# Mutating a minibinder against a bacterial DUF1905 protein

The surface covered by this binder lay across several strands and neighbouring loops of a bacterial DUF1905 domain-containing protein. It presented tryptophans and phenylalanines alongside glycines and charged side chains. The binder was a 75-residue miniprotein with three helices.

Target sequence: MVFTFTAPLWLWNGKGAWHFVTLPQDESSIIRMAVPRRGWGSVRVKARVGEAVWSTSIFPDSKAGAYLLPVKAEIRNAEGLAVGEPVTVTLSLDL

Starting binder sequence: DSEELLEEIFEDAEVQAVIILRNDPEISKEELKEKLRKMIYDYMRDDGLESYLTEEFEDEIEEIIDEIVEELMSQ

A model of the two together, with the target as the first chain:
């Protein structure tokens, strides 16, 4: 299954400069219902932002009630992403 | 192969630690270590990876946990 959405890039206010995009509620709910809950609760995805394509995971976050996608510095630098900027993400999940 | 698995564990555990800290900023270092350890071993059991759990591998898991907690929670 494939999802495309736009959400702002945000920075966690702790150490390590961790950046995330929060999946919208509708997409998060569909994924939560479609995938078996195992281990970490994370879901393997292939992510695309602009020209960048990479394999990663999305992680459930109870505070957001949604999945989070971590966005590493390599991706942010390659696509010129900044905190607060809306980011269009395509996620591919093999279920 | 066991080195690749340890890298995957490290990467996922770092994100999990950030999320735990985001949801419980007052958590102690020891409580965070305990949560990460439980999550790693639950993951390995659920994914059928117990054959990787040599004494050396378990020592590497502890080093990963200690490194993550120090990176995220040190002054």
């Amino acid at each position: 299954m494939v999802f495309t959405f736009t959400a702002p890039l945000w920075l966690w206010n702790g150490k390590g400069a961790w950046h995330f995009v929060t999946l919208p509620q509708d997409e998060s709910s569909i994924i939560r219902m479609a995938v078996p809950r195992r281990g970490w609760g994370s879901v393997r995805v292939k992510a695309r932002v602009g020209e960048a394509v990479w394999s990663t995971s999305i992680f459930p976050d109870s505070k957001a009630g949604a999945y989070l996608l971590p966005v590493k510095a390599e991706i942010r630098n390659a696509e010129g992403l900044a905190v607060g900027e809306p980011v269009t993400v395509t996620l591919s999940l093999d279920l | 192969d066991s080195e690749e698995l340890l890298e995957e564990i490290f990467e996922d555990a770092e994100v999990q630690a950030v999320i735990i800290l985001r949801n419980d900023p007052e958590i102690s270092k020891e409580e965070l270590k305990e949560k990460l350890r439980k999550m790693i071993y639950d993951y390995m059991r659920d994914d059928g990876l117990e054959s990787y759990l040599t004494e050396e591998f378990e020592d590497e898991i502890e080093e990963i946990i200690d490194e993550i907690v120090e990176e995220l929670m040190s002054q």

All structures and binding effects here were computed, not measured. Each candidate was made from the best design so far, the incumbent, and compared with it. Mutations always refer to the binder.

## I68V

With I68V, binding was predicted to stay about the same. Neither isoleucine nor the smaller valine at this helix 3 position steadily touched the target. Binder Asp12 gained a hydrogen bond to target Trp40, but the starting design remained the incumbent.

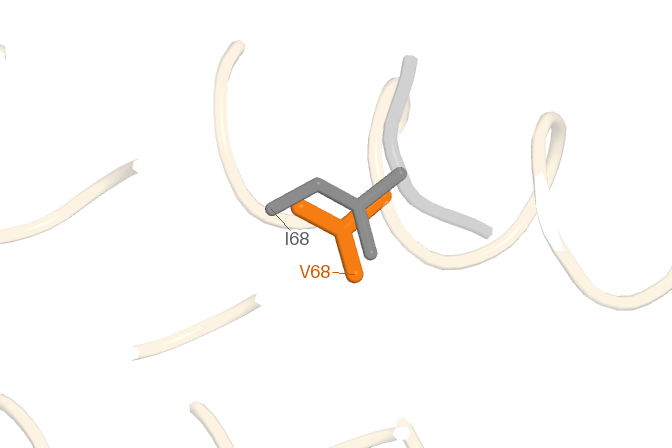
I68V, with the old side chain gray and the new one orange; target residues, blue in close-ups, are too distant to appear. These views use one predicted model apiece and draw its polar contacts as dashes; the text follows the consensus of the predictions, so the two can differ.

## E14Q, V18P and L21K

The prediction for E14Q, V18P and L21K together was that binding went sharply down. In binder helix 1, Gln14 still lay against target Trp18, but Pro18 lost valine's contact with target Phe20, and Lys21 lost leucine's contact with target Trp12. Proline may also have distorted the helix, although its effect was not isolated. The candidate was dropped.

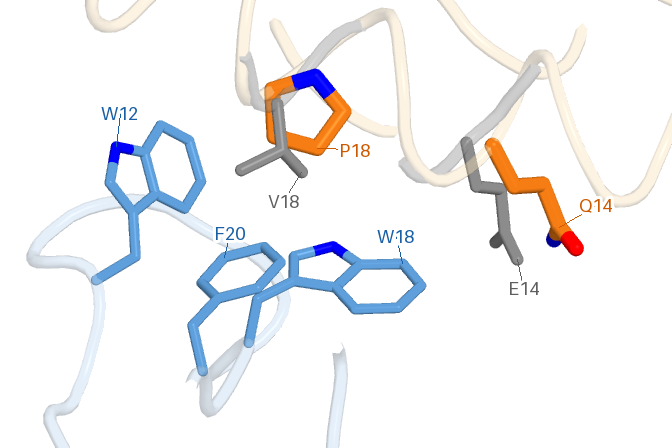
V18P and E14Q beside target Trp12, Trp18 and Phe20.

## E14M

The modelled binding of E14M was on par with the incumbent's. Methionine rested on target Trp18 as glutamate had, suggesting that extra hydrophobicity offered little here. Contacts shifted elsewhere, with binder Arg22 and Asn23 letting go of target Lys63, and the mutation was not kept.

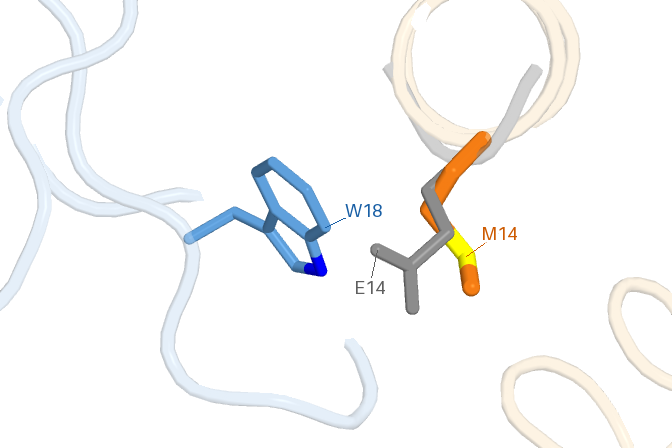
E14M beside target Trp18.

## V18Y

V18Y was predicted to weaken binding greatly. Tyrosine touched target Trp12, Trp18 and Phe20, just as valine had, but binder Leu21 lost target Trp12 and binder Arg22 lost target Trp10. The large ring probably crowded this aromatic cluster and displaced its neighbours, so valine stayed.

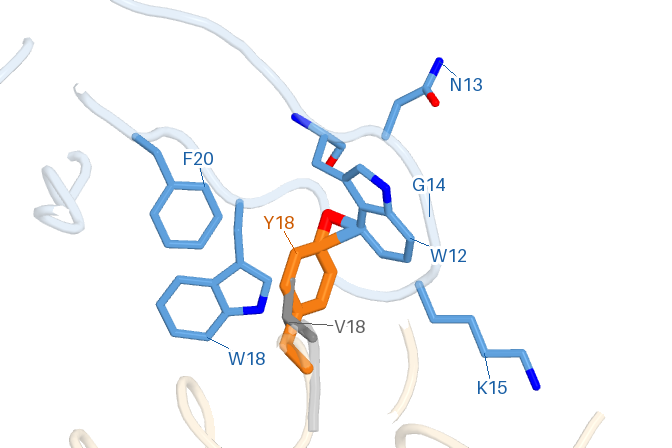
V18Y among target residues including Trp12, Trp18 and Phe20.

## V15R

V15R brought a large loss in computed affinity and was discarded. Arginine kept this helix 1 position's contacts with target Trp18 and Phe59 and also reached target Pro70. The likely cost was placing a long, charged side chain in a nonpolar site, away from water.

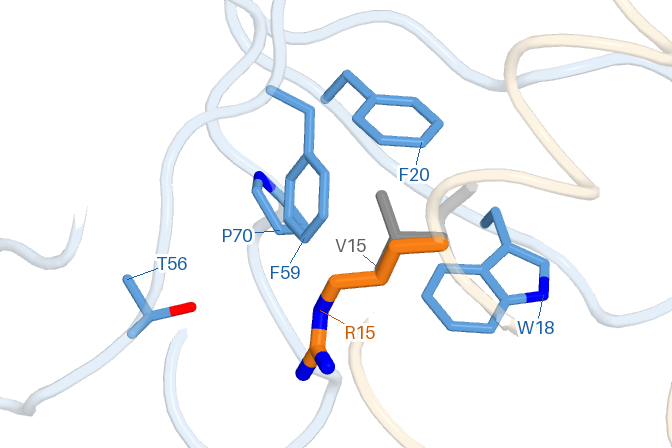
V15R near target Trp18, Phe59 and Pro70.

## V18F

V18F rendered the binder far less potent in the model and was also discarded. Phenylalanine retained valine's aromatic partners, while binder Leu21 again lost target Trp12. Since both rings fared badly, bulk seemed a better explanation than tyrosine's hydroxyl.

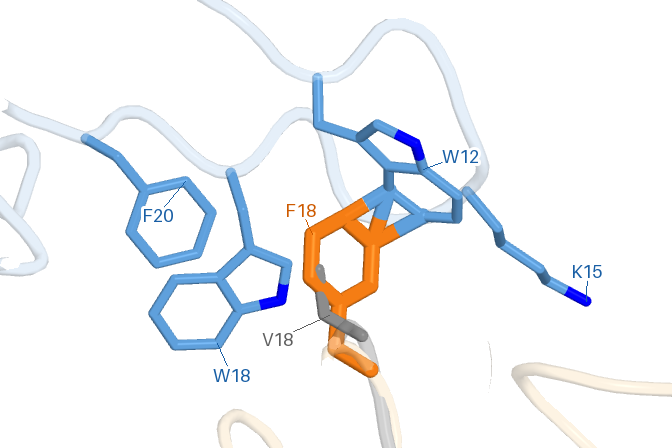
V18F with target Trp12, Lys15, Trp18 and Phe20.

## I40E

Making I40E was expected to leave binding essentially untouched. In helix 2, glutamate kept isoleucine's packing against target Trp40 and added a hydrogen bond to it. Binder Ala13 and Gln16 lost their packing on that tryptophan, perhaps offsetting the gain. The incumbent stood.

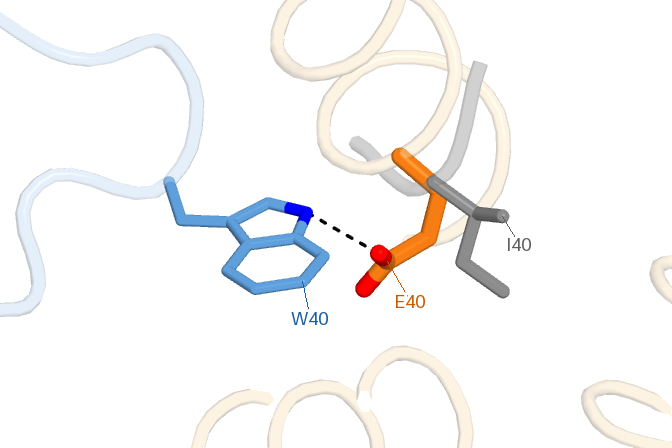
I40E beside target Trp40.

## Y43A

For Y43A, predicted binding went up. Tyrosine in helix 2 had leaned on target Trp40, whereas alanine made no steady contact. Binder Asp12 and Ala13 also left Trp40, and binder Gln16 lost its hydrogen bond to that residue's backbone. In exchange, binder Glu8 formed a salt bridge with target Arg44, and binder Asp12 hydrogen-bonded to target Ser57.

Removing the ring may have let the binder settle differently, though the contacts alone did not explain the gain. This candidate became the incumbent.

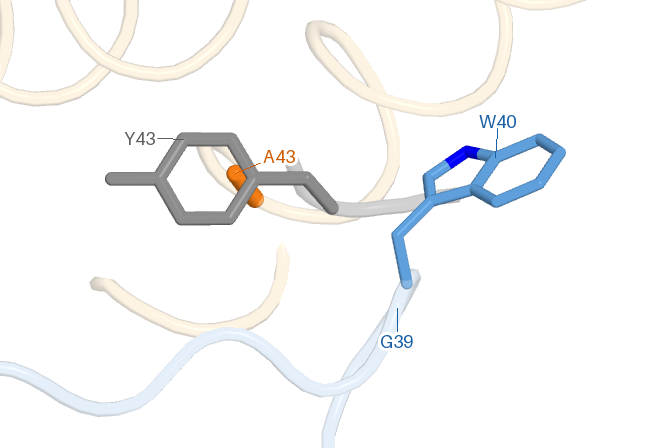
Y43A beside target Gly39 and Trp40.

## Q16N, R22Y and M44V

The candidate carrying Q16N, R22Y and M44V had weaker predicted binding than the incumbent. In helix 1, the shorter Asn16 kept target Phe59 but lost Trp40. Binder Tyr22 kept target Trp10 and Trp12 but gave up arginine's salt bridge with target Asp61. Binder position 44 had no steady contact before or after. No single mutation could be blamed, and none was kept.

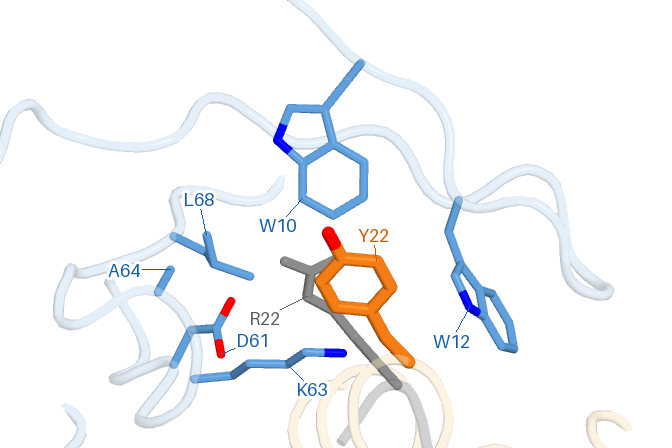
R22Y near target Trp10, Trp12, Asp61 and Lys63.

## R22M, K35W and D46E

Together, R22M, K35W and D46E were predicted to leave binding about unchanged. Binder Met22 lost the salt bridge with target Asp61 but reached target Phe20. In helix 2, Trp35 touched target Trp40 as lysine had, and Glu46 added a hydrogen bond to the backbone of target Gly39. Binder Gln16 lost its aromatic packing, so gains and losses may have cancelled. The incumbent remained.

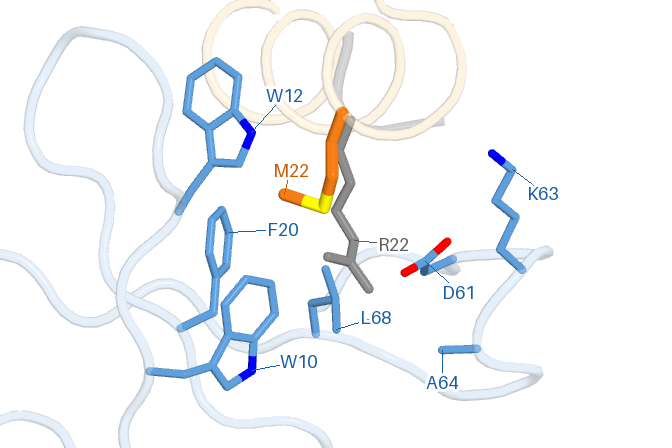
R22M near target Trp10, Trp12, Phe20 and Asp61.

## D12H, E14Q and Q16Y

D12H, E14Q and Q16Y gave a gain in computed affinity. Binder Tyr16 kept glutamine's packing against target Trp40 and Phe59, extended to Pro60, and hydrogen-bonded to the target backbone at Trp40 and Ser42. Tyrosine plausibly suited this spot by offering both a broad ring and a polar tip.

Binder His12 gave up aspartate's links to target Arg44 and Ser57. It stayed on target Phe59 while adding packing against Trp40 and a hydrogen bond to Ser42. Binder Gln14 still touched target Trp18. The gain belonged to the mutations as a set, and all joined Y43A in the new incumbent.

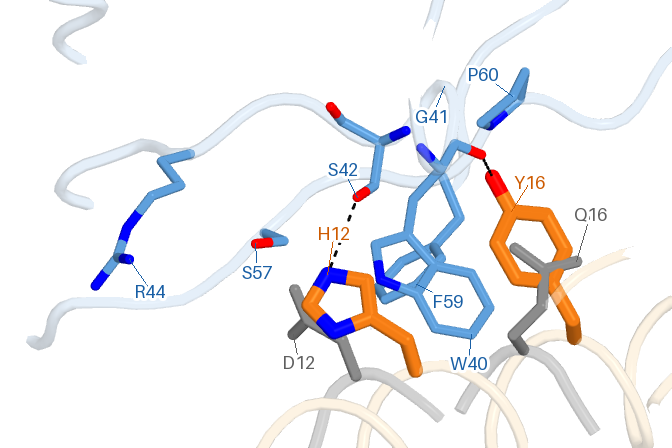
Q16Y and D12H with target residues including Trp40, Ser42, Phe59 and Pro60.

## Y16Q, L21K and A43Y

Y16Q, L21K and A43Y made the modelled binder far less potent. Binder Gln16 lost the packing on target Trp40 and Pro60 and the hydrogen bond to the Ser42 backbone. Binder Lys21 still touched target Trp12, and binder Tyr43 touched target Gly39 and Trp40, as alanine by then did. Undoing earlier mutations probably contributed, but the new charge could have too. The candidate was rejected.

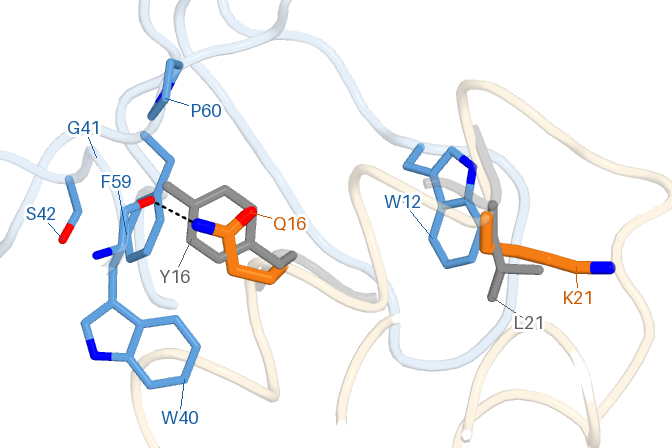
Y16Q and L21K with target residues including Trp12, Trp40 and Phe59.

## Q14E

With Q14E, binding was expected to hold roughly steady. Both side chains lay against target Trp18, which suggested that the earlier gain had come mainly from binder His12, Tyr16 or both. The incumbent kept Gln14.

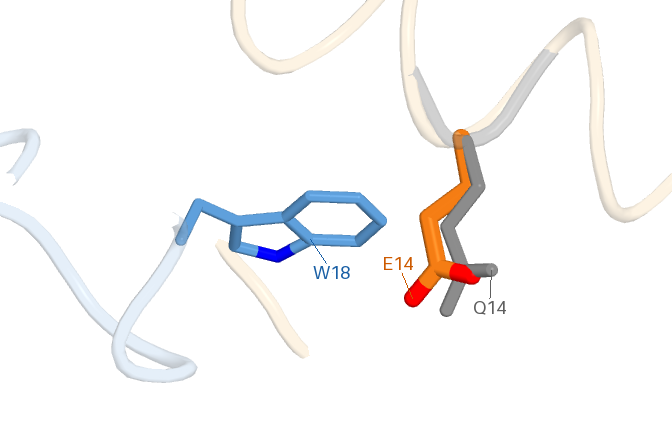
Q14E beside target Trp18.

## E71L

The prediction for E71L was flat. Glutamate and leucine at this helix 3 position each only grazed target Lys15, probably too lightly for their chemistry to matter. Binder Ser74 gained a hydrogen bond to that lysine, but the mutation was not adopted.

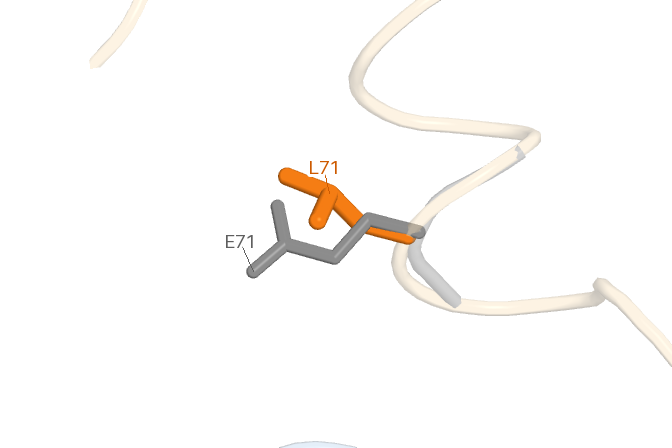
E71L, with no target residue near enough to draw.

## D46F

The computed binding of D46F roughly matched the incumbent's. Phenylalanine kept contact with target Arg38 and Gly39 and reached Arg37, but lost aspartate's hydrogen bond to the Gly39 backbone. Binder Asp47 picked up such a bond, possibly compensating, and Asp46 was retained.

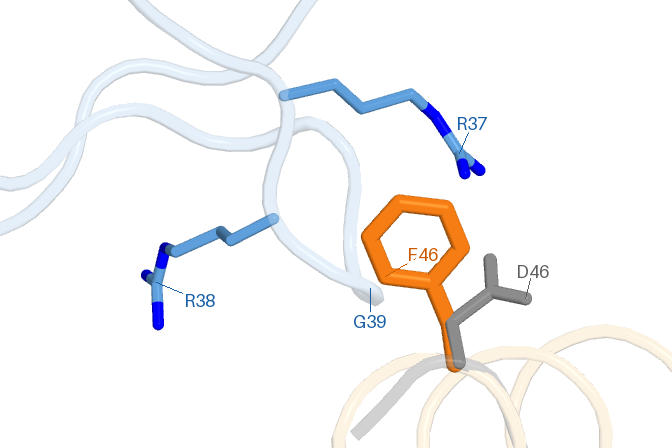
D46F beside target Arg37, Arg38 and Gly39.

## N23Y

N23Y was predicted to make little difference to binding. Like asparagine at this helix 1 position, tyrosine hydrogen-bonded to target Asp61 and touched Lys63. Its added packing against Asp61 may have been offset as binder Ile19 lost target Phe59 and Asp61. Asparagine stayed.

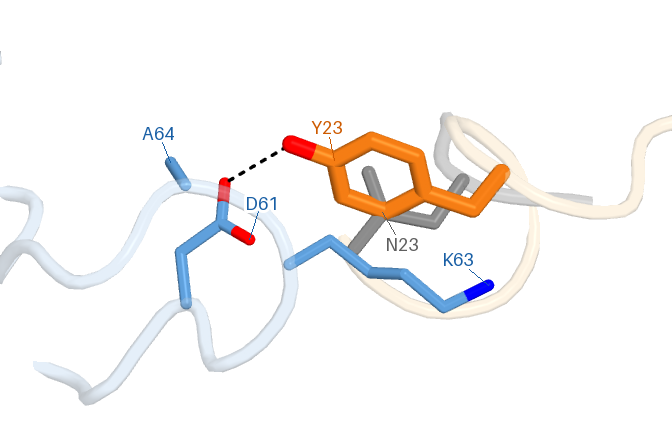
N23Y with target Asp61, Lys63 and Ala64.

## R22Y

R22Y alone produced no appreciable change in computed affinity and was not kept. Tyrosine preserved the packing on target Trp10 and Trp12 without the salt bridge to Asp61, so that bridge appeared dispensable. This pointed toward Q16N or M44V in the earlier loss, although the incumbent had since changed.

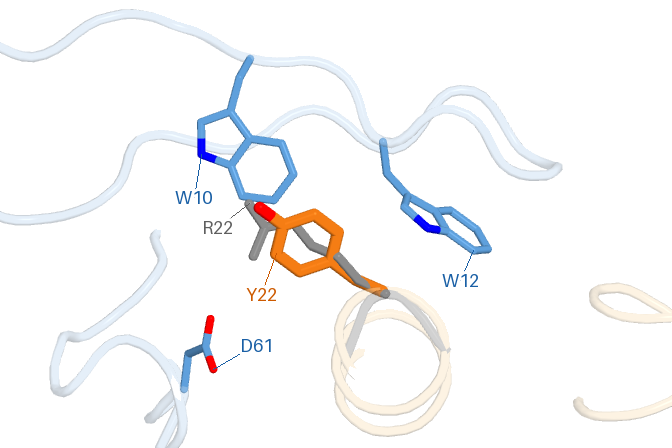
R22Y with target Trp10, Trp12 and Asp61.

## The final design: D12H, E14Q, Q16Y and Y43A

The best design overall carried D12H, E14Q, Q16Y and Y43A. It was predicted to bind far better than the start, with a confidently modelled interface.

Final binder sequence: DSEELLEEIFEHAQVYAVIILRNDPEISKEELKEKLRKMIYDAMRDDGLESYLTEEFEDEIEEIIDEIVEELMSQ

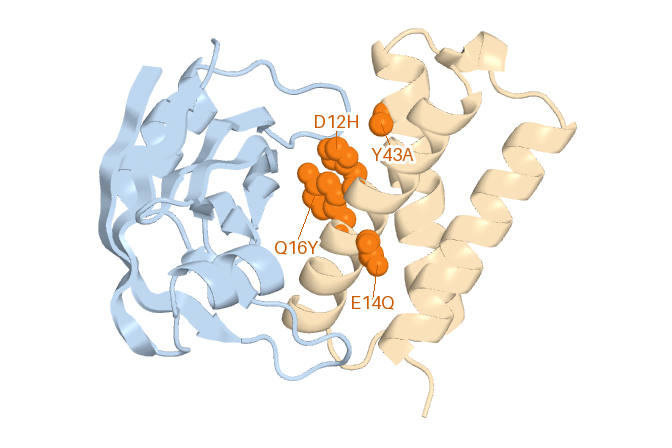
The final complex, with the target pale blue, the binder pale orange and the side chains that differ from the start as orange spheres.

## What this target wanted from a binder

The predictions favored an interface carried by helix 1. Its aliphatic residues Val15, Val18, Ile19 and Leu21 covered the target's aromatic patch of Trp12, Trp18, Phe20 and Phe59. Beside target Trp40 and Ser42, they favored rings able to hydrogen-bond, binder His12 and Tyr16 together, with a small alanine at position 43 of helix 2.

Binder positions 14, 22, 23, 40 and 46 accepted different chemistry without predicted gain, though every residue tried at 22 kept contact with target Trp10 and Trp12. The helix 3 mutations mattered little. The predictions argued against arginine at binder position 15 and aromatic bulk at 18. Less certainly, because they were tried only in combinations, proline at 18, lysine at 21 and a shorter side chain at 16 were also changes to avoid.